Interviewer: The target is a ferritin/DPS domain-containing protein from unclassified Synechococcales.

Target sequence: MQVFYLEQTVDLLNQILSTHLAEVLRYTQYSLLASGYDKLSIANLFTELASESLRQAQAIGKILTAMNEQPKLAIPSFGEPMQQSVQEMSTQEMLLRSLHQERQALALNRALLQNAQKLNYHLEQLADSMLLHAEAKTRKLMYQLNEQEVSVCLSLSA

Starting minibinder: MTQEERIFALLYQALLFLWEFSGGDDDDFDLFASALAGSLDDDALPEFDEIVSSARRRRRRFFAR

Structure prediction before any mutation:
């Protein structure tokens, strides 16, 4: 086992942890706003995504503890302007921004899997599971976006 | 369960996670709670303040043992 890969794995775990906590904040806000717009299916999607992000953060906390590491939170990203123009944001824009965020998270999870494969099988299985969950989030967002585009097209056929 | 109840239950669990994994740093907890409060309508703030207070009380009972 190489010290370099272990250090990189811990660094990636902390980056992904911070991403998930930022997603809890963002997706709960989007869910409440979507509920206010009476877009209940979109609100339910964001509540589901926020719940998944919290579960992944908890899983990472357990992994770091098992590695005798203290989680390092990037708290400044929580205090930055989450509120800026969010209250006027459409649900379509919420979905697009969330898809962009999840694609960036996928890159981190793929890097984690590559490093975990060089360390041990248990970490590899955990990283693979985390990547599967990240891919599922992306598919749910893309499906919801496609549903909105199809609905607009059908309304024009009269 | 209503969507709002699901959100508040989720936020409570997020706050408990921060107590467990922040090493007990009150500044990290306060910053996260502030960010969440900033995302809520004024009507939701009293209920959210109760959730934050509940998380703080649970931590105090843990350390008292």
């Amino acid at each position: 086992m190489q010290v370099f890969y272990l250090e990189q794995t811990v660094d990636l775990l902390n980056q992904i942890l911070s991403t998930h906590l930022a997603e809890v904040l963002r997706y709960t806000q989007y869910s409440l706003l979507a509920s206010g717009y009476d877009k209940l299916s979109i609100a339910n999607l964001f509540t589901e995504l926020a719940s998944e992000s919290l579960r992944q953060a908890q899983a990472i906390g357990k992994i770091l503890t098992a590695m005798n590491e203290q989680p390092k939170l990037a708290i400044p990203s929580f205090g930055e302007p989450m509120q800026q123009s969010v209250q006027e944001m459409s649900t379509q824009e919420m979905l697009l921004r969330s898809l962009h965020q999840e694609r960036q998270a996928l890159a981190l999870n793929r890097a984690l899997l590559q490093n975990a494969q060089k360390l041990n099988y248990h970490l590899e299985q955990l990283a693979d599971s985390m990547l599967l969950h990240a891919e599922a989030k992306t598919r749910k967002l893309m499906y919801q976006l496609n549903e909105q585009e199809v609905s607009v097209c059908l309304s024009l056929s009269a | 369960m209503t969507q709002e109840e699901r959100i508040f239950a989720l936020l409570y669990q997020a706050l408990l996670f921060l107590w467990e994994f922040s090493g007990g740093d009150d500044d990290d907890f306060d910053l996260f709670a502030s960010a969440l409060a900033g995302s809520l309508d004024d009507d939701a703030l009293p209920e959210f303040d109760e959730i934050v207070s509940s998380a703080r009380r649970r931590r105090r009972r843990f350390f008292a043992r």

Designer: All structures and outcomes here come from prediction rather than measurement, so real binding may differ.

Interviewer: The first trial is E4→R + F32→Y on the binder. E4, in helix 1, grazes target L32, while F32, in helix 2, rests on target L25 and F78. What happens?

Designer: Predicted binding is stronger, and both replacements enter the running best. R4 still only grazes L32, and Y32 lies against target I75. Tyrosine keeps an aromatic ring beside this nonpolar patch, but neither replacement can take sole credit.

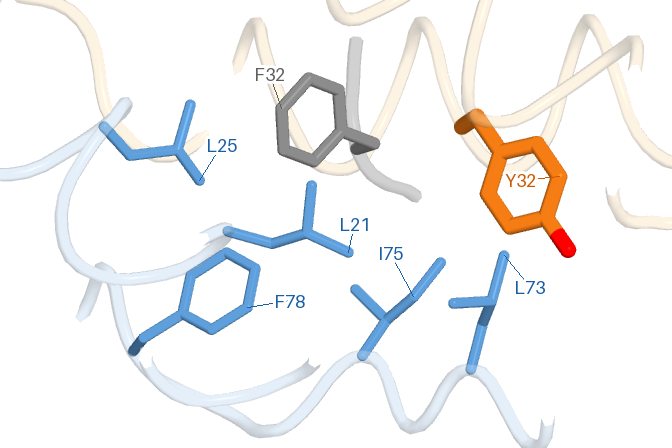
F32→Y near target L25, I75 and F78, with the old side chain gray, the new one orange and target residues blue. Only one of the repeated predictions is pictured each time, with dashes for its possible hydrogen bonds; the text counts only contacts that most of the models share.

Interviewer: What about A14→R + D41→V? A14 in helix 1 lightly touches target V24 and L54, and loop residue D41 brushes target Q87.

Designer: Computed binding goes down sharply, with no reliable placement of the binder. A long, charged arginine probably fits poorly where alanine faces nonpolar side chains, though V41 may contribute.

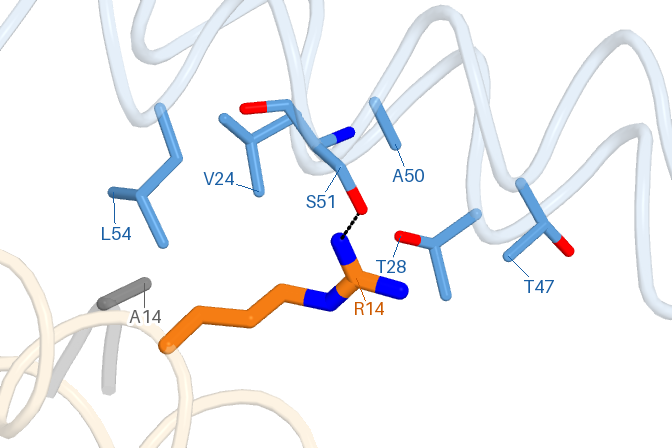
A14→R near target V24 and L54.

Interviewer: And I7→F + S39→W? I7 contacts target T28, S31, L32 and T47. S39 touches target L25, and its backbone hydrogen-bonds to target Q29.

Designer: This scores far below the running best, and the binding position becomes uncertain. Both replacements add bulky rings, so either could crowd the target's helices.

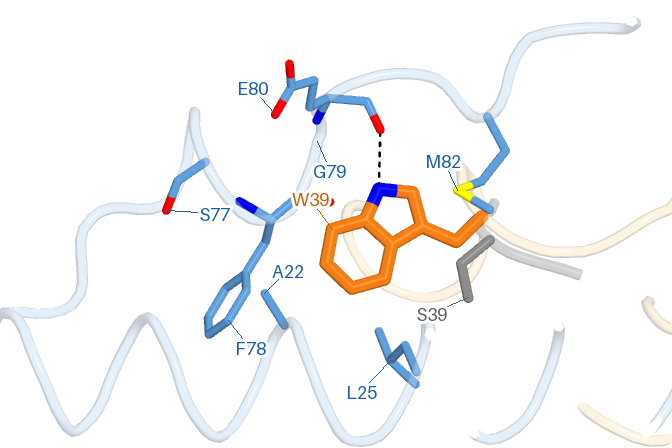
S39→W near target L25 and F78.

Interviewer: Next is Y32→E + L36→R, in helix 2. Y32 lies on target I75, and L36 on target L25.

Designer: The modelled interaction gets much weaker, with no dependable arrangement. Two side chains that cover nonpolar surface become charged, and burying a charge without a partner is usually costly.

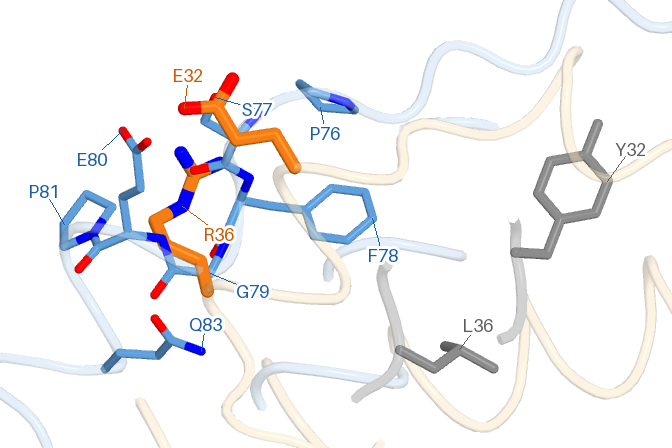
An overlay of Y32→E + L36→R near target P76, F78 and P81.

Interviewer: How does R6→Y + L10→V fare? R6 hydrogen-bonds to target N44 and leans on T47, while L10 meets target A50 and S51.

Designer: It is computed to be very unfavorable, and no clear complex emerges. Tyrosine may not reproduce arginine's flexible polar reach, and valine may be too short to replace leucine.

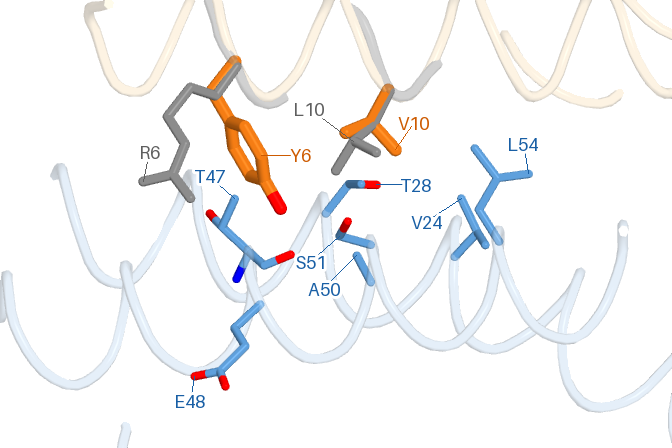
An overlay of R6→Y + L10→V near target T47, A50 and S51.

Interviewer: Consider L11→N + S39→Q. L11 rests on target T28, and S39 has its contacts with target L25 and Q29.

Designer: Predicted binding is far weaker, without a trustworthy placement. Asparagine puts a polar group where leucine provided nonpolar cover, and glutamine may be too large at 39. Their effects can't be separated.

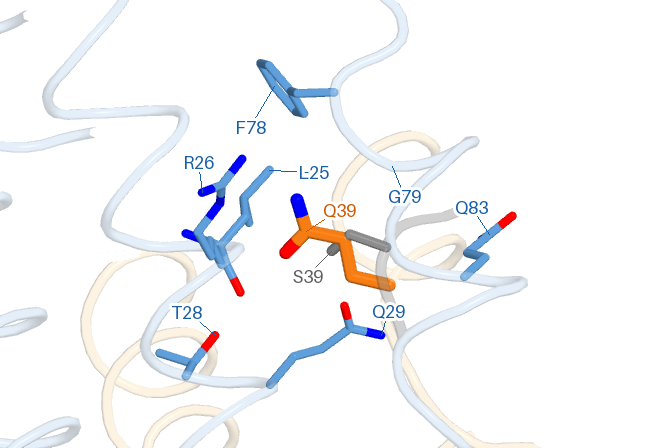
An overlay of S39→Q near target L25 and Q29.

Interviewer: What of R6→Y + L40→E? R6 contacts target N44 and T47, and loop residue L40 only skims target Q29.

Designer: Computed binding drops steeply, and the binder's position is again unresolved. Both trials containing Y6 fare badly, which casts suspicion on it, but each includes a second replacement.

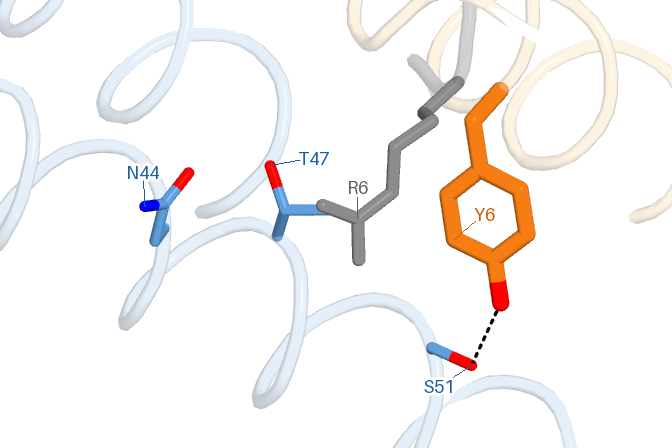
R6→Y near target N44, T47 and S51.

Interviewer: Then Q13→N + L40→Y? Q13 makes slight contact with target L54, as L40 does with target Q29.

Designer: It scores about level with the running best and isn't kept. Y40 hydrogen-bonds to target T28 and lies against Q29, while N13 still skims L54. Binder L18 gains target F78, but binder I7 loses target S31 and T47, so gains and losses may cancel.

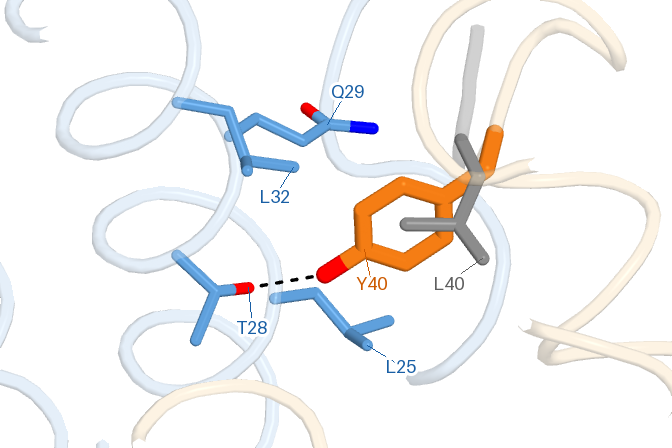
L40→Y near target T28 and Q29.

Interviewer: What does Q3→Y do alone? Q3, early in helix 1, hydrogen-bonds to target T47.

Designer: The modelled interaction gets weaker. Yet Y3 hydrogen-bonds to target S31 and T47 and the backbones of S31 and A43, and touches S35. Binder I7 loses target S31, but the contacts don't really explain the decline.

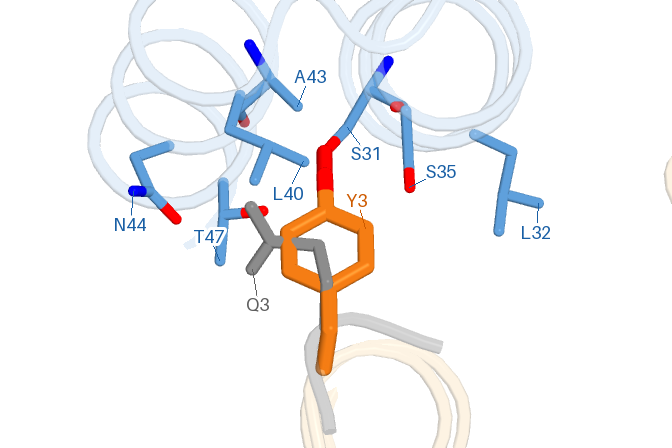
Q3→Y near target S31, S35, A43 and T47.

Interviewer: And R4→A, where the arginine just brushes target L32?

Designer: That is computed to be unfavorable, and the placement turns uncertain. Even a light contact may matter here, perhaps because arginine's long carbon chain offers cover that alanine can't.

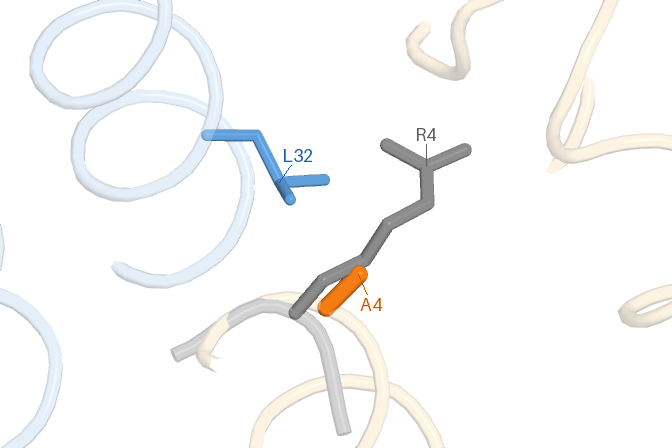
R4→A beside target L32.

Interviewer: How about R4→M, beside that same target L32?

Designer: Computed binding goes up, and M4 joins the running best. It packs against L32, while binder Q3 gains a hydrogen bond to target S31 and binder I7 loses its contact there. A long, uncharged side chain likely suits the leucine better than a charged or short one.

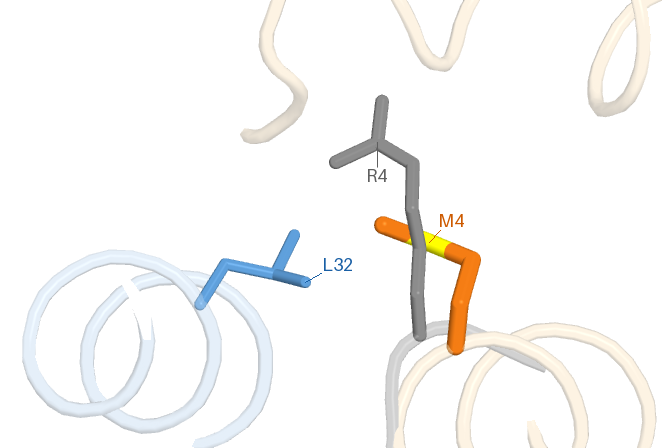
R4→M beside target L32.

Interviewer: Next comes I7→A. The isoleucine now sits against target L32.

Designer: Predicted binding is much weaker. A7 still touches L32, but binder A14 loses target L54. Removing isoleucine's bulk probably leaves helix 1 poorly supported, with effects two turns away.

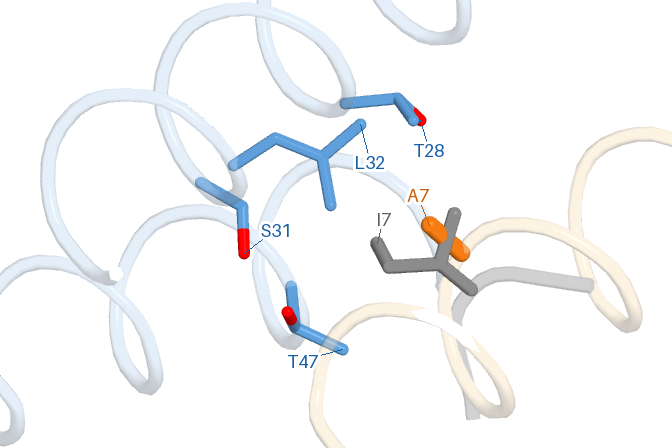
I7→A near target T28, S31, L32 and T47.

Interviewer: What about S39→G + D41→T? S39 now only skims target L25, Q29 and L32, and D41 has no consistent target contact.

Designer: The pair scores above the running best and is carried forward. G39 grazes target Q29, and T41 grazes target L32. Binder F21 gains target K62, while binder Y32 loses target L25. Glycine's flexibility or the removal of a charge might help the binder settle, but these light contacts give no clear explanation.

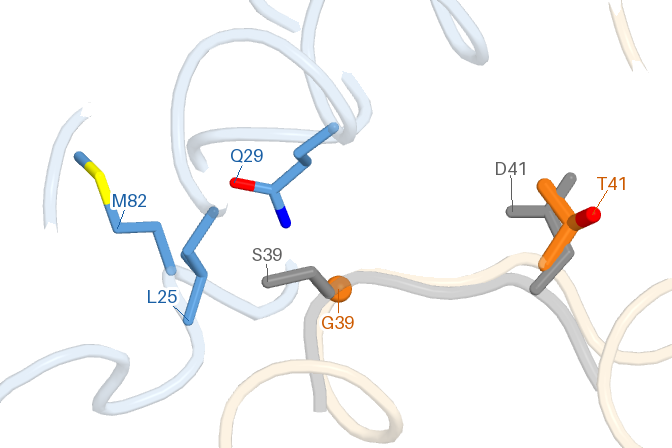
S39→G + D41→T with target L25, Q29 and M82.

Interviewer: And M4→R + R6→Q? M4 lies on target L32, and R6 on target T47.

Designer: Computed binding goes down. R4 makes no lasting contact, and Q6 hardly reaches T47. Binder I7 picks up target T28 and T47, but binder A14 and F21 lose target L54 and K62, respectively. This fits the earlier preference for methionine at 4, leaving Q6's share unknown.

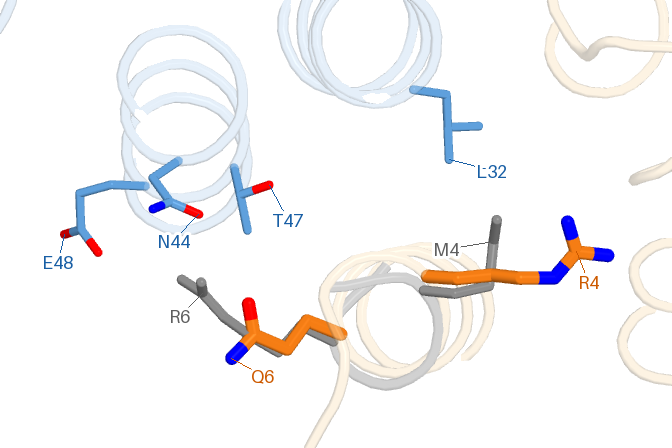
M4→R + R6→Q near target L32, N44 and T47.

Interviewer: What follows from L10→I + F21→I? L10 covers target A50, S51 and L54, and F21 rests on target G61 and K62.

Designer: The modelled interaction gets weaker. I10 keeps A50 and S51 but misses L54. I21 instead meets target P71 and L73, with a backbone hydrogen bond to Q70. Binder I7 gains contacts, but binder Q3 loses hydrogen bonds and binder A14 loses L54. Shape seems to matter, since both replacements stay nonpolar.

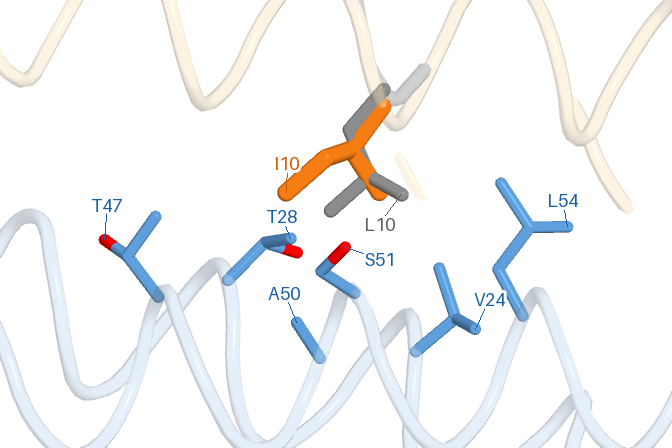
L10→I near target A50, S51 and L54.

Interviewer: And L10→Y + F21→L, starting from those same contacts?

Designer: It scores far below the running best. The binder shifts, putting Y10 on target F78 and leaving L21 without a regular partner. Binder Q3 loses hydrogen bonds to target A43 and T47, and binder L11 leaves target T28. Tyrosine may be too large for the original site, while leucine lacks phenylalanine's flat face.

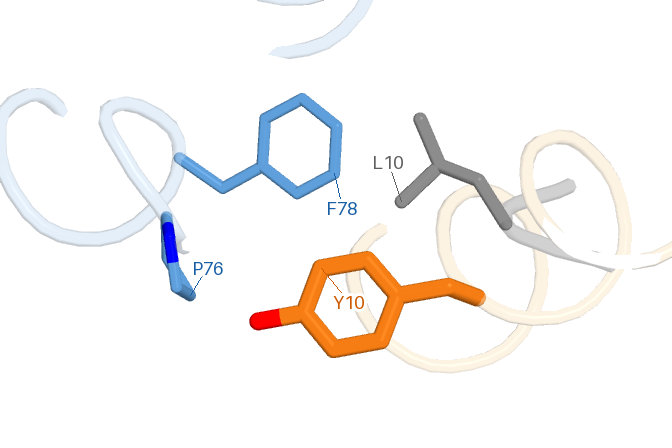
An overlay of L10→Y near target P76 and F78.

Interviewer: How does A14→W + G38→Y do? A14 sits against target L54, and G38 in helix 2 brushes target Q29 and P81.

Designer: It is computed to be strongly unfavorable, with no convincing placement. Together with the arginine trial, this suggests little room at 14, although neither trial changes that position alone.

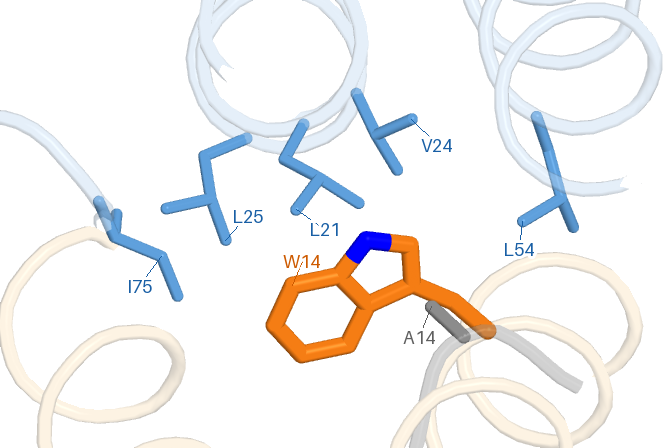
A14→W near target L21, V24 and L54.

Interviewer: What about L10→I + Y32→E? L10 covers target A50, S51 and L54. Y32 now contacts target L21 and F78 and hydrogen-bonds to the backbone of L21.

Designer: Predicted binding is far weaker, and no reliable arrangement appears. Glutamate trades the ring and hydroxyl for a charge beside nonpolar residues. Both trials with E32 fall sharply, whereas the other I10 trial falls less, which points toward E32 without isolating it.

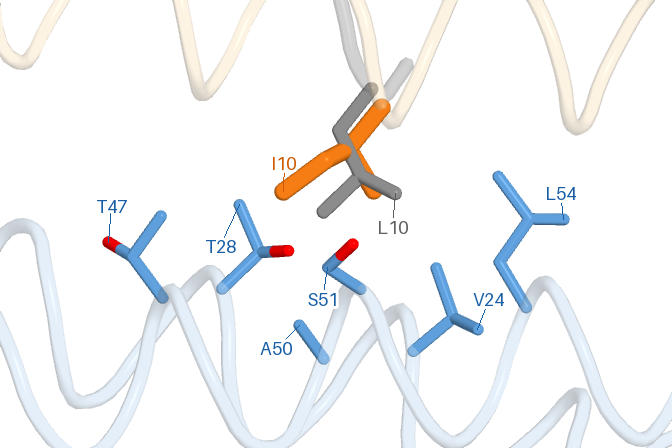
L10→I among target T47, A50, S51 and L54.

Interviewer: Which design comes out best overall?

Designer: The one carrying E4→M + F32→Y + S39→G + D41→T. Its predicted binding is far stronger than the starting design's, and its interface is modelled with confidence.

Final sequence: MTQMERIFALLYQALLFLWEFSGGDDDDFDLYASALAGGLTDDALPEFDEIVSSARRRRRRFFAR

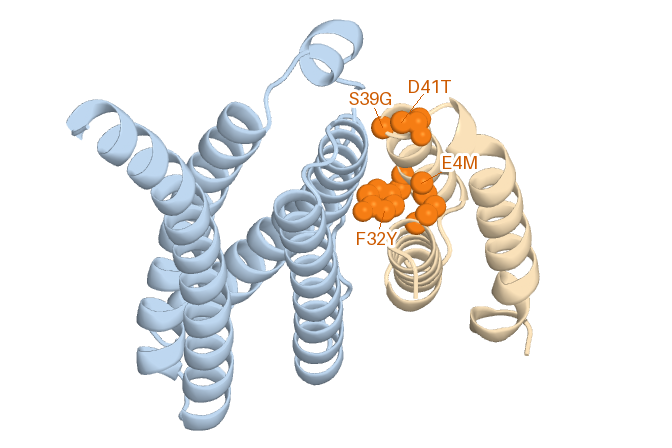
The whole final complex, with the target pale blue, the binder pale orange and side chains that differ from the start as orange spheres.

Interviewer: So what does this target want from a binder?

Designer: The predictions favor closely fitted nonpolar side chains along helix 1. Single replacements give the clearest evidence: a long, uncharged M4 and a full-sized I7 against target L32, and glutamine over tyrosine at 3, hydrogen-bonding to target S31, T47 and the A43 backbone.

Paired trials suggest keeping R6 on target T47, L10 across target A50, S51 and L54, L11 on target T28, a small A14 against target L54, and an aromatic F21 over target G61 and K62. Binder F17 spans target L17, L21, A57 and Q58, though no trial varies it.

In helix 2, the predictions favor an aromatic Y32 at target L21 and F78, a nonpolar L36 on target L25, and G39 together with T41 in the following loop. Binder D28 and L31 contact target I75 but are untested.

They disfavor shortening 4 or 7 to alanine and, less certainly, bulk at 7, 14 or 39, charge at 32 or 36, and reshaping L10. As Y3 shows, extra contacts alone need not strengthen predicted binding.